Mutations in a minibinder against a CdiI immunity protein

The target is a CdiI immunity protein domain-containing protein from Roseiarcus fermentans.

Target sequence: MEMAAPSDFYYLGSCFIRDDAPWGWNNFPEWAKQAIALTHLPPDKIESLKAFLDRILSSPDDKYVDSMWNEMGVSTIHVSPGGNSGGITRQWFTTIRELLDTVQVKSLE

Starting binder sequence: SLYEAKEHAIRIARVAKKYSKKVPPKVADDFIRNVRNAKTRKELISATRDFISKIGDEQFIKFLNAFVDMLQ

Predicted starting complex, target first:
């Protein structure tokens, strides 16, 4: 198991958490798109984040992928319907990974 | 921008205040006030580190440390 995630992984997790909007579990791709846009990360950090997610997704071990989702902290704050096991976390990471290829993230100073 | 960074810090604090029993409401409110008063990135980092030192919620500490790293 890998010991440490990059801080941008946790920063992305923090961009999912909100107190003023409905939880996005019913439309996770839209929720993730909004979270990614809120990061304002520059392209080199986006590329590093993609590489880290690729490493997670390369694992055949669903328990490892579940543990990394829990580490990100989103489900800790916003409990997912039906839980976060049995490959659903792999689907959530896959969605984020695909969106990182397509969402335009403006680095705002 | 500093404005957007401050908005994010306040968002984290509001969620922490609402969802965590290990984040005292007065501590979160003081942090929000300090963020609103911060005029530089260094002041925002200092306010955030002070907030981290006063809360016991490991998940929010991780979020806030990542926020500080992003500001540096």

Every structure and every effect on binding described here is computed by a predictive model rather than measured.

1. The first candidate carries F63I, and predicted affinity decreases sharply. In the starting design, Phe63 on binder helix 4 rests against the target's Gly13, Ser14, Ile17 and Gly73; with isoleucine, the model finds no reliable placement for the binder. Glycines leave the backbone exposed, and a flat ring probably covers such a surface better than a short, branched side chain. The starting design remains the template, the best design so far, from which each candidate is made and against which it is judged.

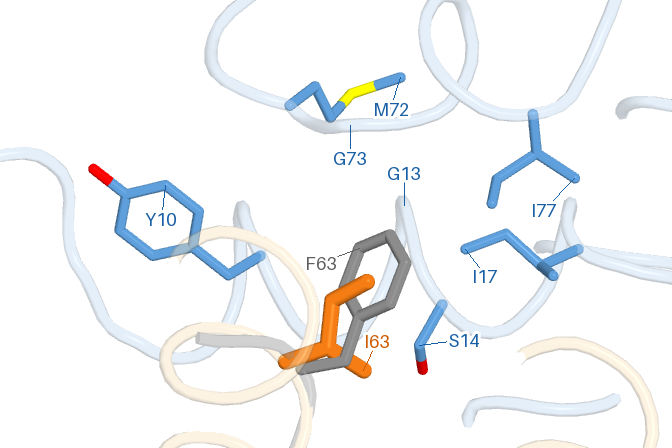
F63I beside target Gly13, Ser14, Ile17 and Gly73, with the old side chain in gray, the new one in orange and target residues in blue. Dashes in these pictures mark polar contacts in a single prediction; a bond that most other predictions lack is treated as absent in the text.

2. E4V, R14H and F63T together are predicted to impair binding severely. On helix 1 of the template, Glu4 touches target Leu108 and Arg14 touches target Asp19. The candidate gives up both charges along with the ring at 63, and its position on the target becomes uncertain. Loss of the ring may be explanation enough, although the mutations are not tested separately.

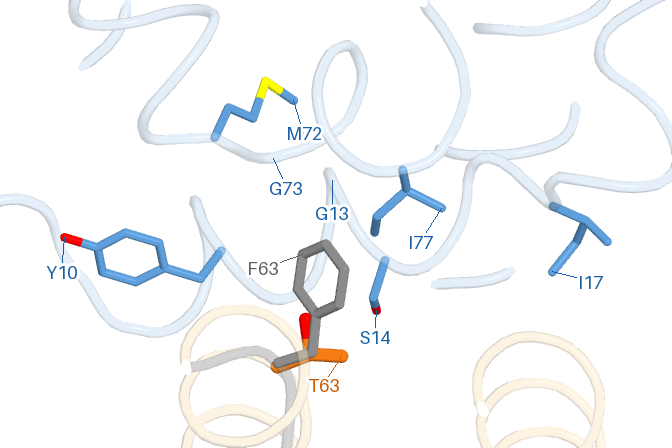
F63T with target Gly13, Ser14, Ile17 and Gly73.

3. With K18R, Q59G and D69F, the binder is far less likely to bind, by the model. In the template, Lys18 on helix 1 grazes target Asp19, while Gln59 and Asp69 on helix 4 meet target Gly73 and Ser7, respectively. No dependable complex emerges for the candidate. Glycine may loosen the helix, and phenylalanine may be a poor neighbor for a small polar serine, but neither can be singled out.

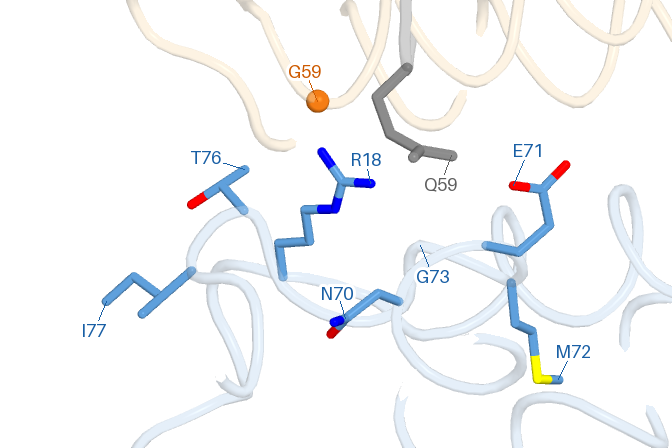
Q59G near target Glu71, Met72 and Gly73.

4. The combination of H8V, Q59R and F60I is expected to hurt considerably. His8 on binder helix 1 lies against target Tyr11, Ser14 and Cys15 and hydrogen bonds to Ser14. On helix 4, Gln59 meets target Gly73, and Phe60 covers target Ile17 and Ile77. The model cannot dock the candidate with confidence. Valine has no side-chain group for the hydrogen bond and isoleucine has less reach than phenylalanine, so several losses may add up.

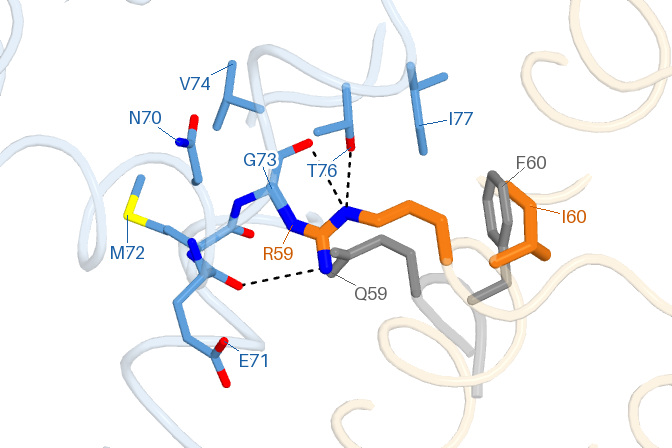
Q59R and F60I with target Glu71, Gly73 and Ile77.

5. R11K is next, and predicted affinity increases. Arg11 on binder helix 1 only brushes target Ile17 and Leu38; lysine keeps these light contacts and also skims target Ser14 and Cys15. Elsewhere, binder Phe67 comes to rest on target Tyr11. The slimmer side chain may let the helices settle more favorably, since its own faint contacts hardly explain the gain. This candidate becomes the template.

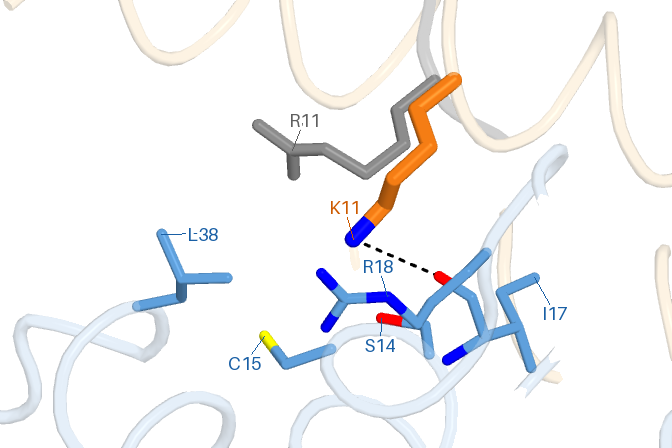
R11K among target Ser14, Cys15, Ile17 and Leu38.

6. A candidate with K18I, F60Y and F63W is predicted to bind worse. Binder position 18 loses a hydrogen bond to the backbone of target Asp19, position 60 loses its hold on target Ile77, and binder Val15 parts from target Arg18. Trp63, however, keeps the contacts of phenylalanine, adds target Tyr10 and hydrogen bonds to the backbone of target Met72. A larger ring therefore seems to fit, and the cost may lie with the other mutations.

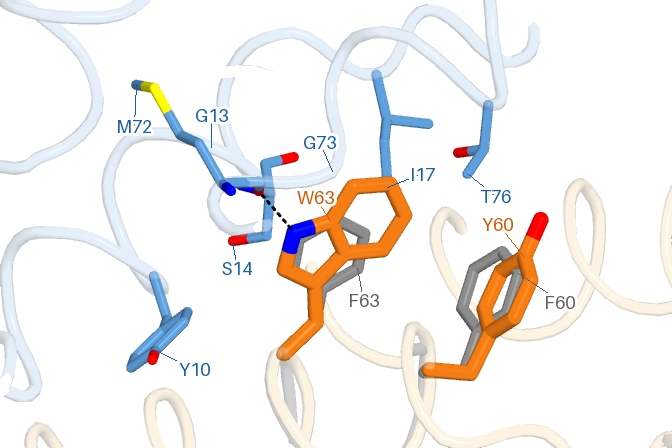
F63W and F60Y with target Tyr10, Gly13, Ile17 and Met72.

7. K62R alone is predicted to impair binding greatly. Lys62 on binder helix 4 lies along target Tyr10 and forms a salt bridge with target Glu71. Arginine preserves the charge, yet no well-defined complex is found. The site may depend on the length and compact tip of lysine as well as on its charge.

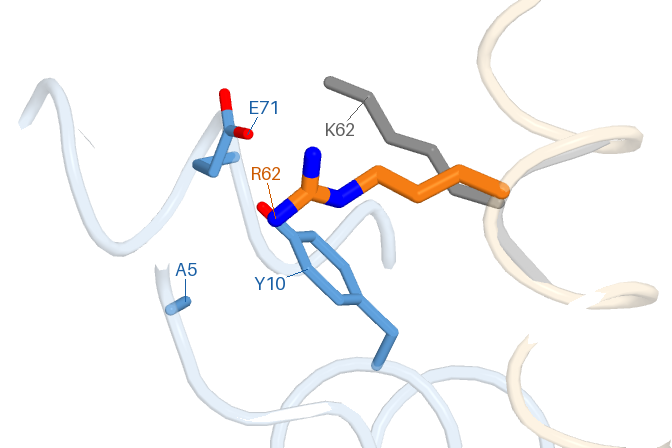
K62R, laid onto the template's pose, beside target Tyr10 and Glu71.

8. When K18N, Q59L and F63S are combined, predicted affinity decreases steeply. The replaced binder residues had supplied a hydrogen bond to the backbone of target Asp19 and packing around target Gly13, Ser14, Ile17 and Gly73. The candidate has no trustworthy binding mode. Serine is probably too small to stand in for the ring at 63, though the other mutations may contribute.

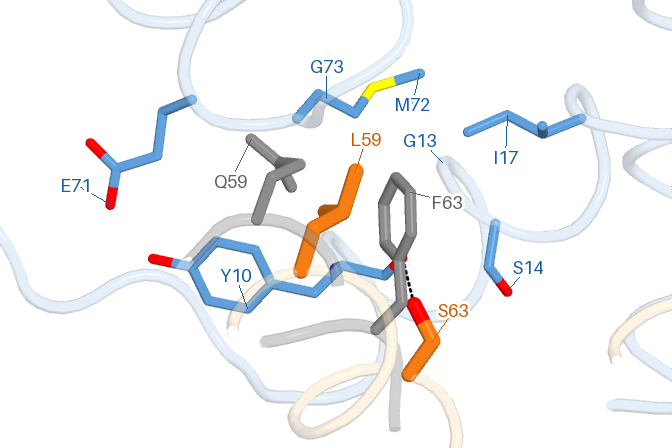
F63S and Q59L near target Gly13, Ser14, Ile17 and Gly73.

9. The H8Y candidate is predicted to bind much worse. Like histidine, binder Tyr8 touches target Tyr11 and Ser14 and hydrogen bonds to Ser14. It loses target Cys15, however, and binder Phe67 separates from target Tyr11. The longer side chain may hold the surfaces apart, which suggests that keeping a hydrogen bond does little if the surrounding fit suffers.

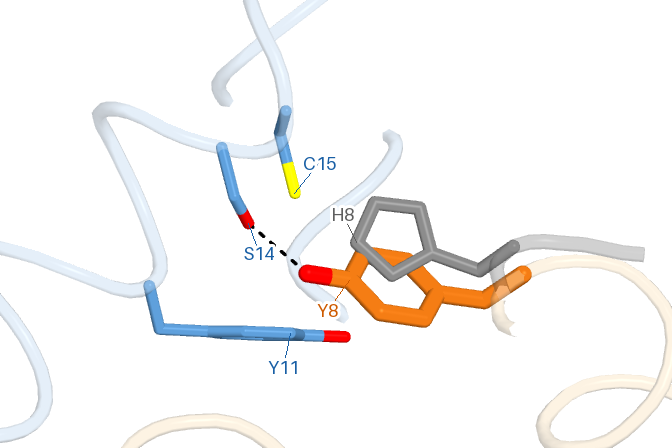
H8Y with target Tyr11, Ser14 and Cys15.

10. A66T is expected to hurt badly. Ala66 on binder helix 4 tucks its methyl group against target Tyr10 and Tyr11, whereas the threonine candidate cannot be placed reliably. A branched side chain may crowd these rings, and threonine is also more polar and less favorable in a helix.

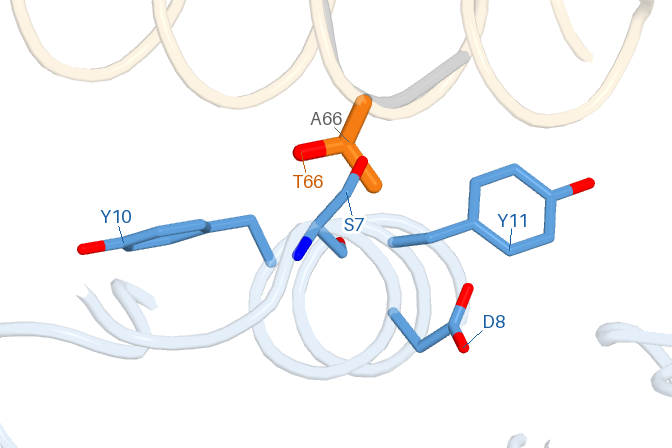
A66T, laid onto the template's pose, beside target Tyr10 and Tyr11.

11. K11Y, K18R and F63M make the design much less likely to bind, by the model. Binder Tyr11 only skims target Ile17 and Asp19, and binder Arg18 lacks the hydrogen bond that lysine made to the Asp19 backbone. Met63 exchanges target Ile17 for Ile77. On helix 1, Val15 loses target Arg18 and Asp19, and Tyr19 loses target Ile77; on helix 4, Gln59 gains target Thr76 and Ile77, and Met70 gains target Leu108. The binder seems to shift at the expense of helix 1, but the mutation responsible is unclear.

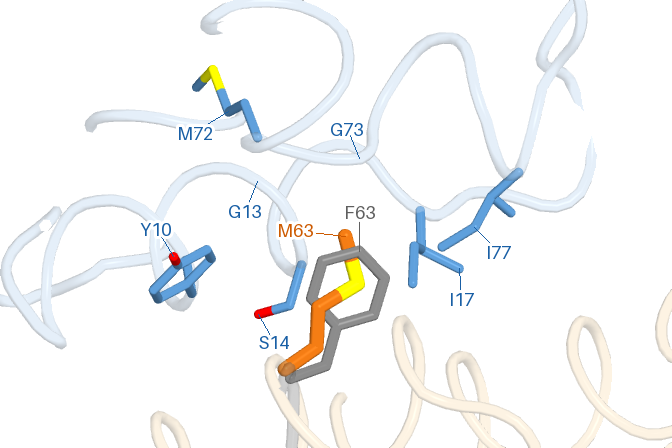
F63M with target Gly13, Ser14, Ile17, Gly73 and Ile77.

12. With I12A, predicted affinity decreases markedly. Ile12 on binder helix 1 makes only glancing contact with target Ser14 and Ile17, yet the alanine candidate has no convincing docked structure. Those contacts do not explain so large an effect. Isoleucine may support the binder's own packing just behind the interface.

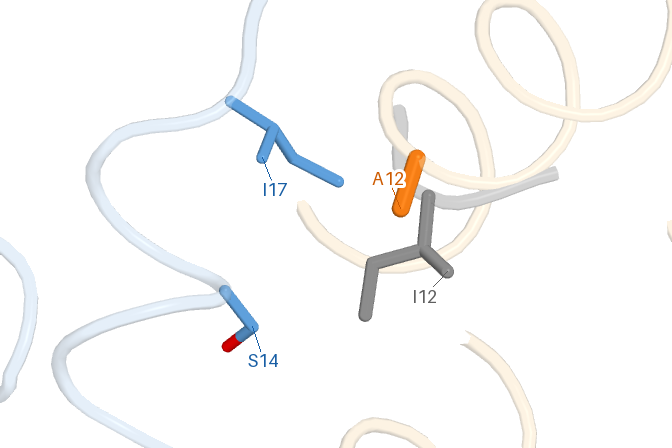
I12A, laid onto the template's pose, near target Ser14 and Ile17.

13. A66S is predicted to impair binding strongly. The fit of binder Ala66 against target Tyr10 and Tyr11 again gives way to an uncertain complex. Serine is scarcely larger than alanine, so bulk alone is unlikely to explain both mutations at this position. Serine and threonine both bring a hydroxyl that is costly to bury and a lower preference for helices, which are more plausible common causes.

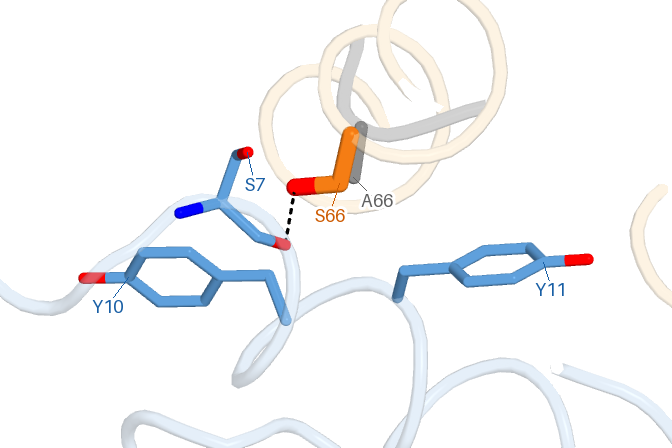
A66S with target Ser7, Tyr10 and Tyr11.

14. The K62E candidate is predicted to bind far worse. Binder Lys62 had paired with target Glu71 and leaned on target Tyr10; with glutamate, the model settles on no clear arrangement. Repulsion between the carboxylates is a likely factor. Since arginine also fares poorly, the site appears to select for both charge and shape.

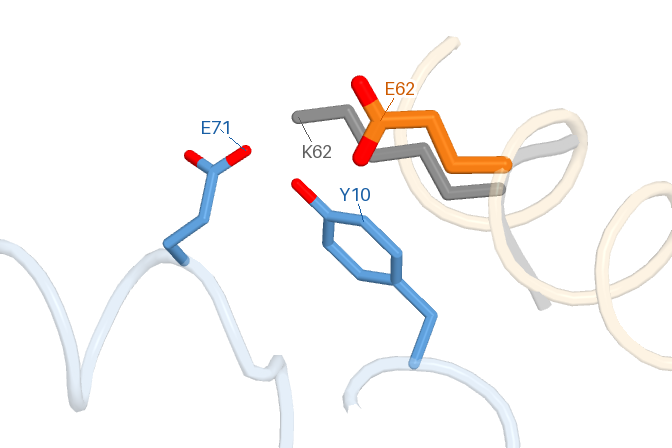
K62E, laid onto the template's pose, beside target Tyr10 and Glu71.

15. M70L leaves predicted affinity essentially unchanged. Either side chain, near the end of binder helix 4, sits against target Tyr11. Binder Lys11 gains a hydrogen bond to the backbone of target Ser14, and binder Ala66 reaches target Ser7, without a net benefit. The position seems to accept either hydrophobic residue, and the template keeps methionine.

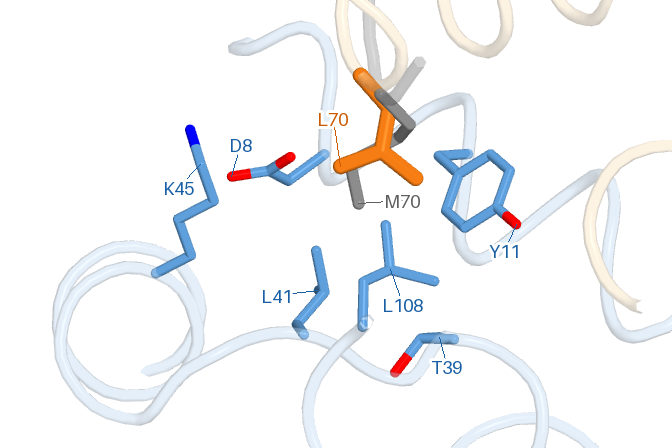
M70L near target Tyr11, Leu41 and Leu108.

16. E4P, K26Q and F63Y together are predicted to improve binding. Binder Tyr63 retains target Gly13, Ser14 and Ile17, exchanges Gly73 for Tyr10 and Met72, and hydrogen bonds to the Met72 backbone. Binder Pro4 rests on target Leu108, where glutamate only grazed His40 and Leu108, and binder Lys11 gains contact with target Asp19. Position 26, on binder helix 2, has no lasting contact before or after. A ring anchored by its hydroxyl is an attractive explanation, as is a nonpolar proline against leucine, but no mutation is isolated. All three pass into the new template.

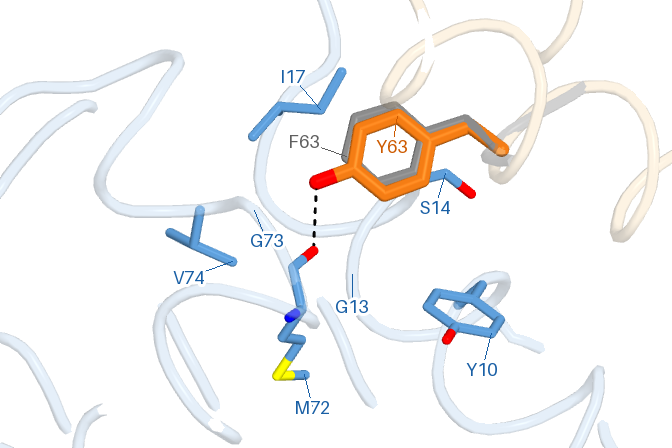
F63Y with target Tyr10, Gly13, Ser14, Ile17 and Met72.

17. K11N is expected to hurt. In the current template, Lys11 runs along target Arg18, Asp19 and Asp20, and its backbone hydrogen bonds to that of Asp19. Asparagine still touches target Arg18 and hydrogen bonds to the backbone of Ile17 and Asp19, while binder Lys18 gains a salt bridge to target Asp19. These additions apparently do not replace a long, positively charged side chain beside an acidic loop.

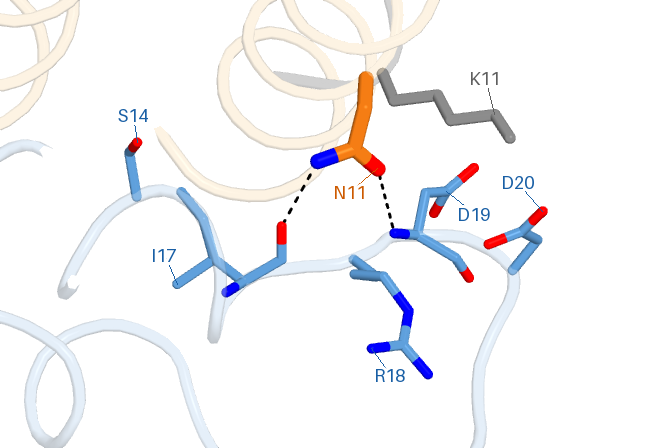
K11N beside target Ile17, Arg18, Asp19 and Asp20.

18. With Y19E, Q59L and Y63N, the design is far less likely to bind, by the model. In the template, Tyr19 lightly touches target Ile77, Gln59 meets target Gly73 and hydrogen bonds to the backbone of Glu71, and Tyr63 covers the patch around target Gly13. The candidate cannot be positioned with any certainty. This agrees with the earlier losses of the ring at 63, although the other mutations may share the cost.

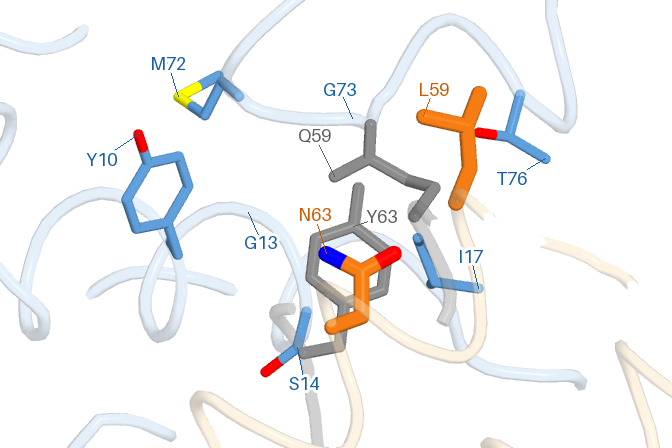
Y63N and Q59L with target Tyr10, Gly13, Ile17, Met72 and Gly73.

The best design overall is candidate 16, which carries E4P, R11K, K26Q and F63Y. Its interface is modelled with confidence, and it is predicted to bind far better than the starting design.

Final binder sequence: SLYPAKEHAIKIARVAKKYSKKVPPQVADDFIRNVRNAKTRKELISATRDFISKIGDEQFIKYLNAFVDMLQ

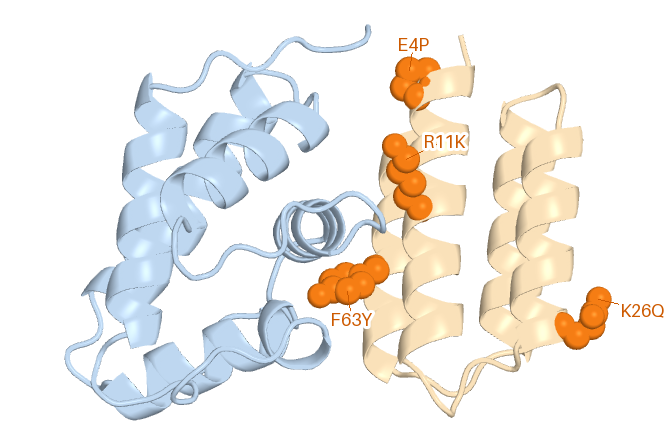
The whole final complex, with the target in pale blue, the binder in pale orange and the side chains that differ from the start as orange spheres.

The predictions favor a binder that presents helices 1 and 4 to this target. On helix 4, they favor an aromatic ring at 63 over target Gly13, Ser14 and Ile17, with the tyrosine of the best design also bonding to the Met72 backbone. Beside it they favor alanine at 66 against target Tyr10 and Tyr11, and lysine at 62 opposite target Glu71. Binder position 70 accepts methionine or leucine. Binder Gln59, Phe60 and Asp69 also contact the target, but they change only in combinations, so their individual importance is unresolved.

On helix 1, the predictions favor histidine at 8 against target Ser14 and Cys15, isoleucine at 12, and lysine rather than arginine or asparagine at 11, next to the target loop from Arg18 to Asp20. In the final model, binder Glu7 and Arg14 form salt bridges with Arg18 and Asp19 of that loop, respectively, and binder Pro4 meets target Leu108. The changes to avoid, by the model, are a nonaromatic residue at 63, serine or threonine at 66, arginine or glutamate at 62, tyrosine at 8 and alanine at 12.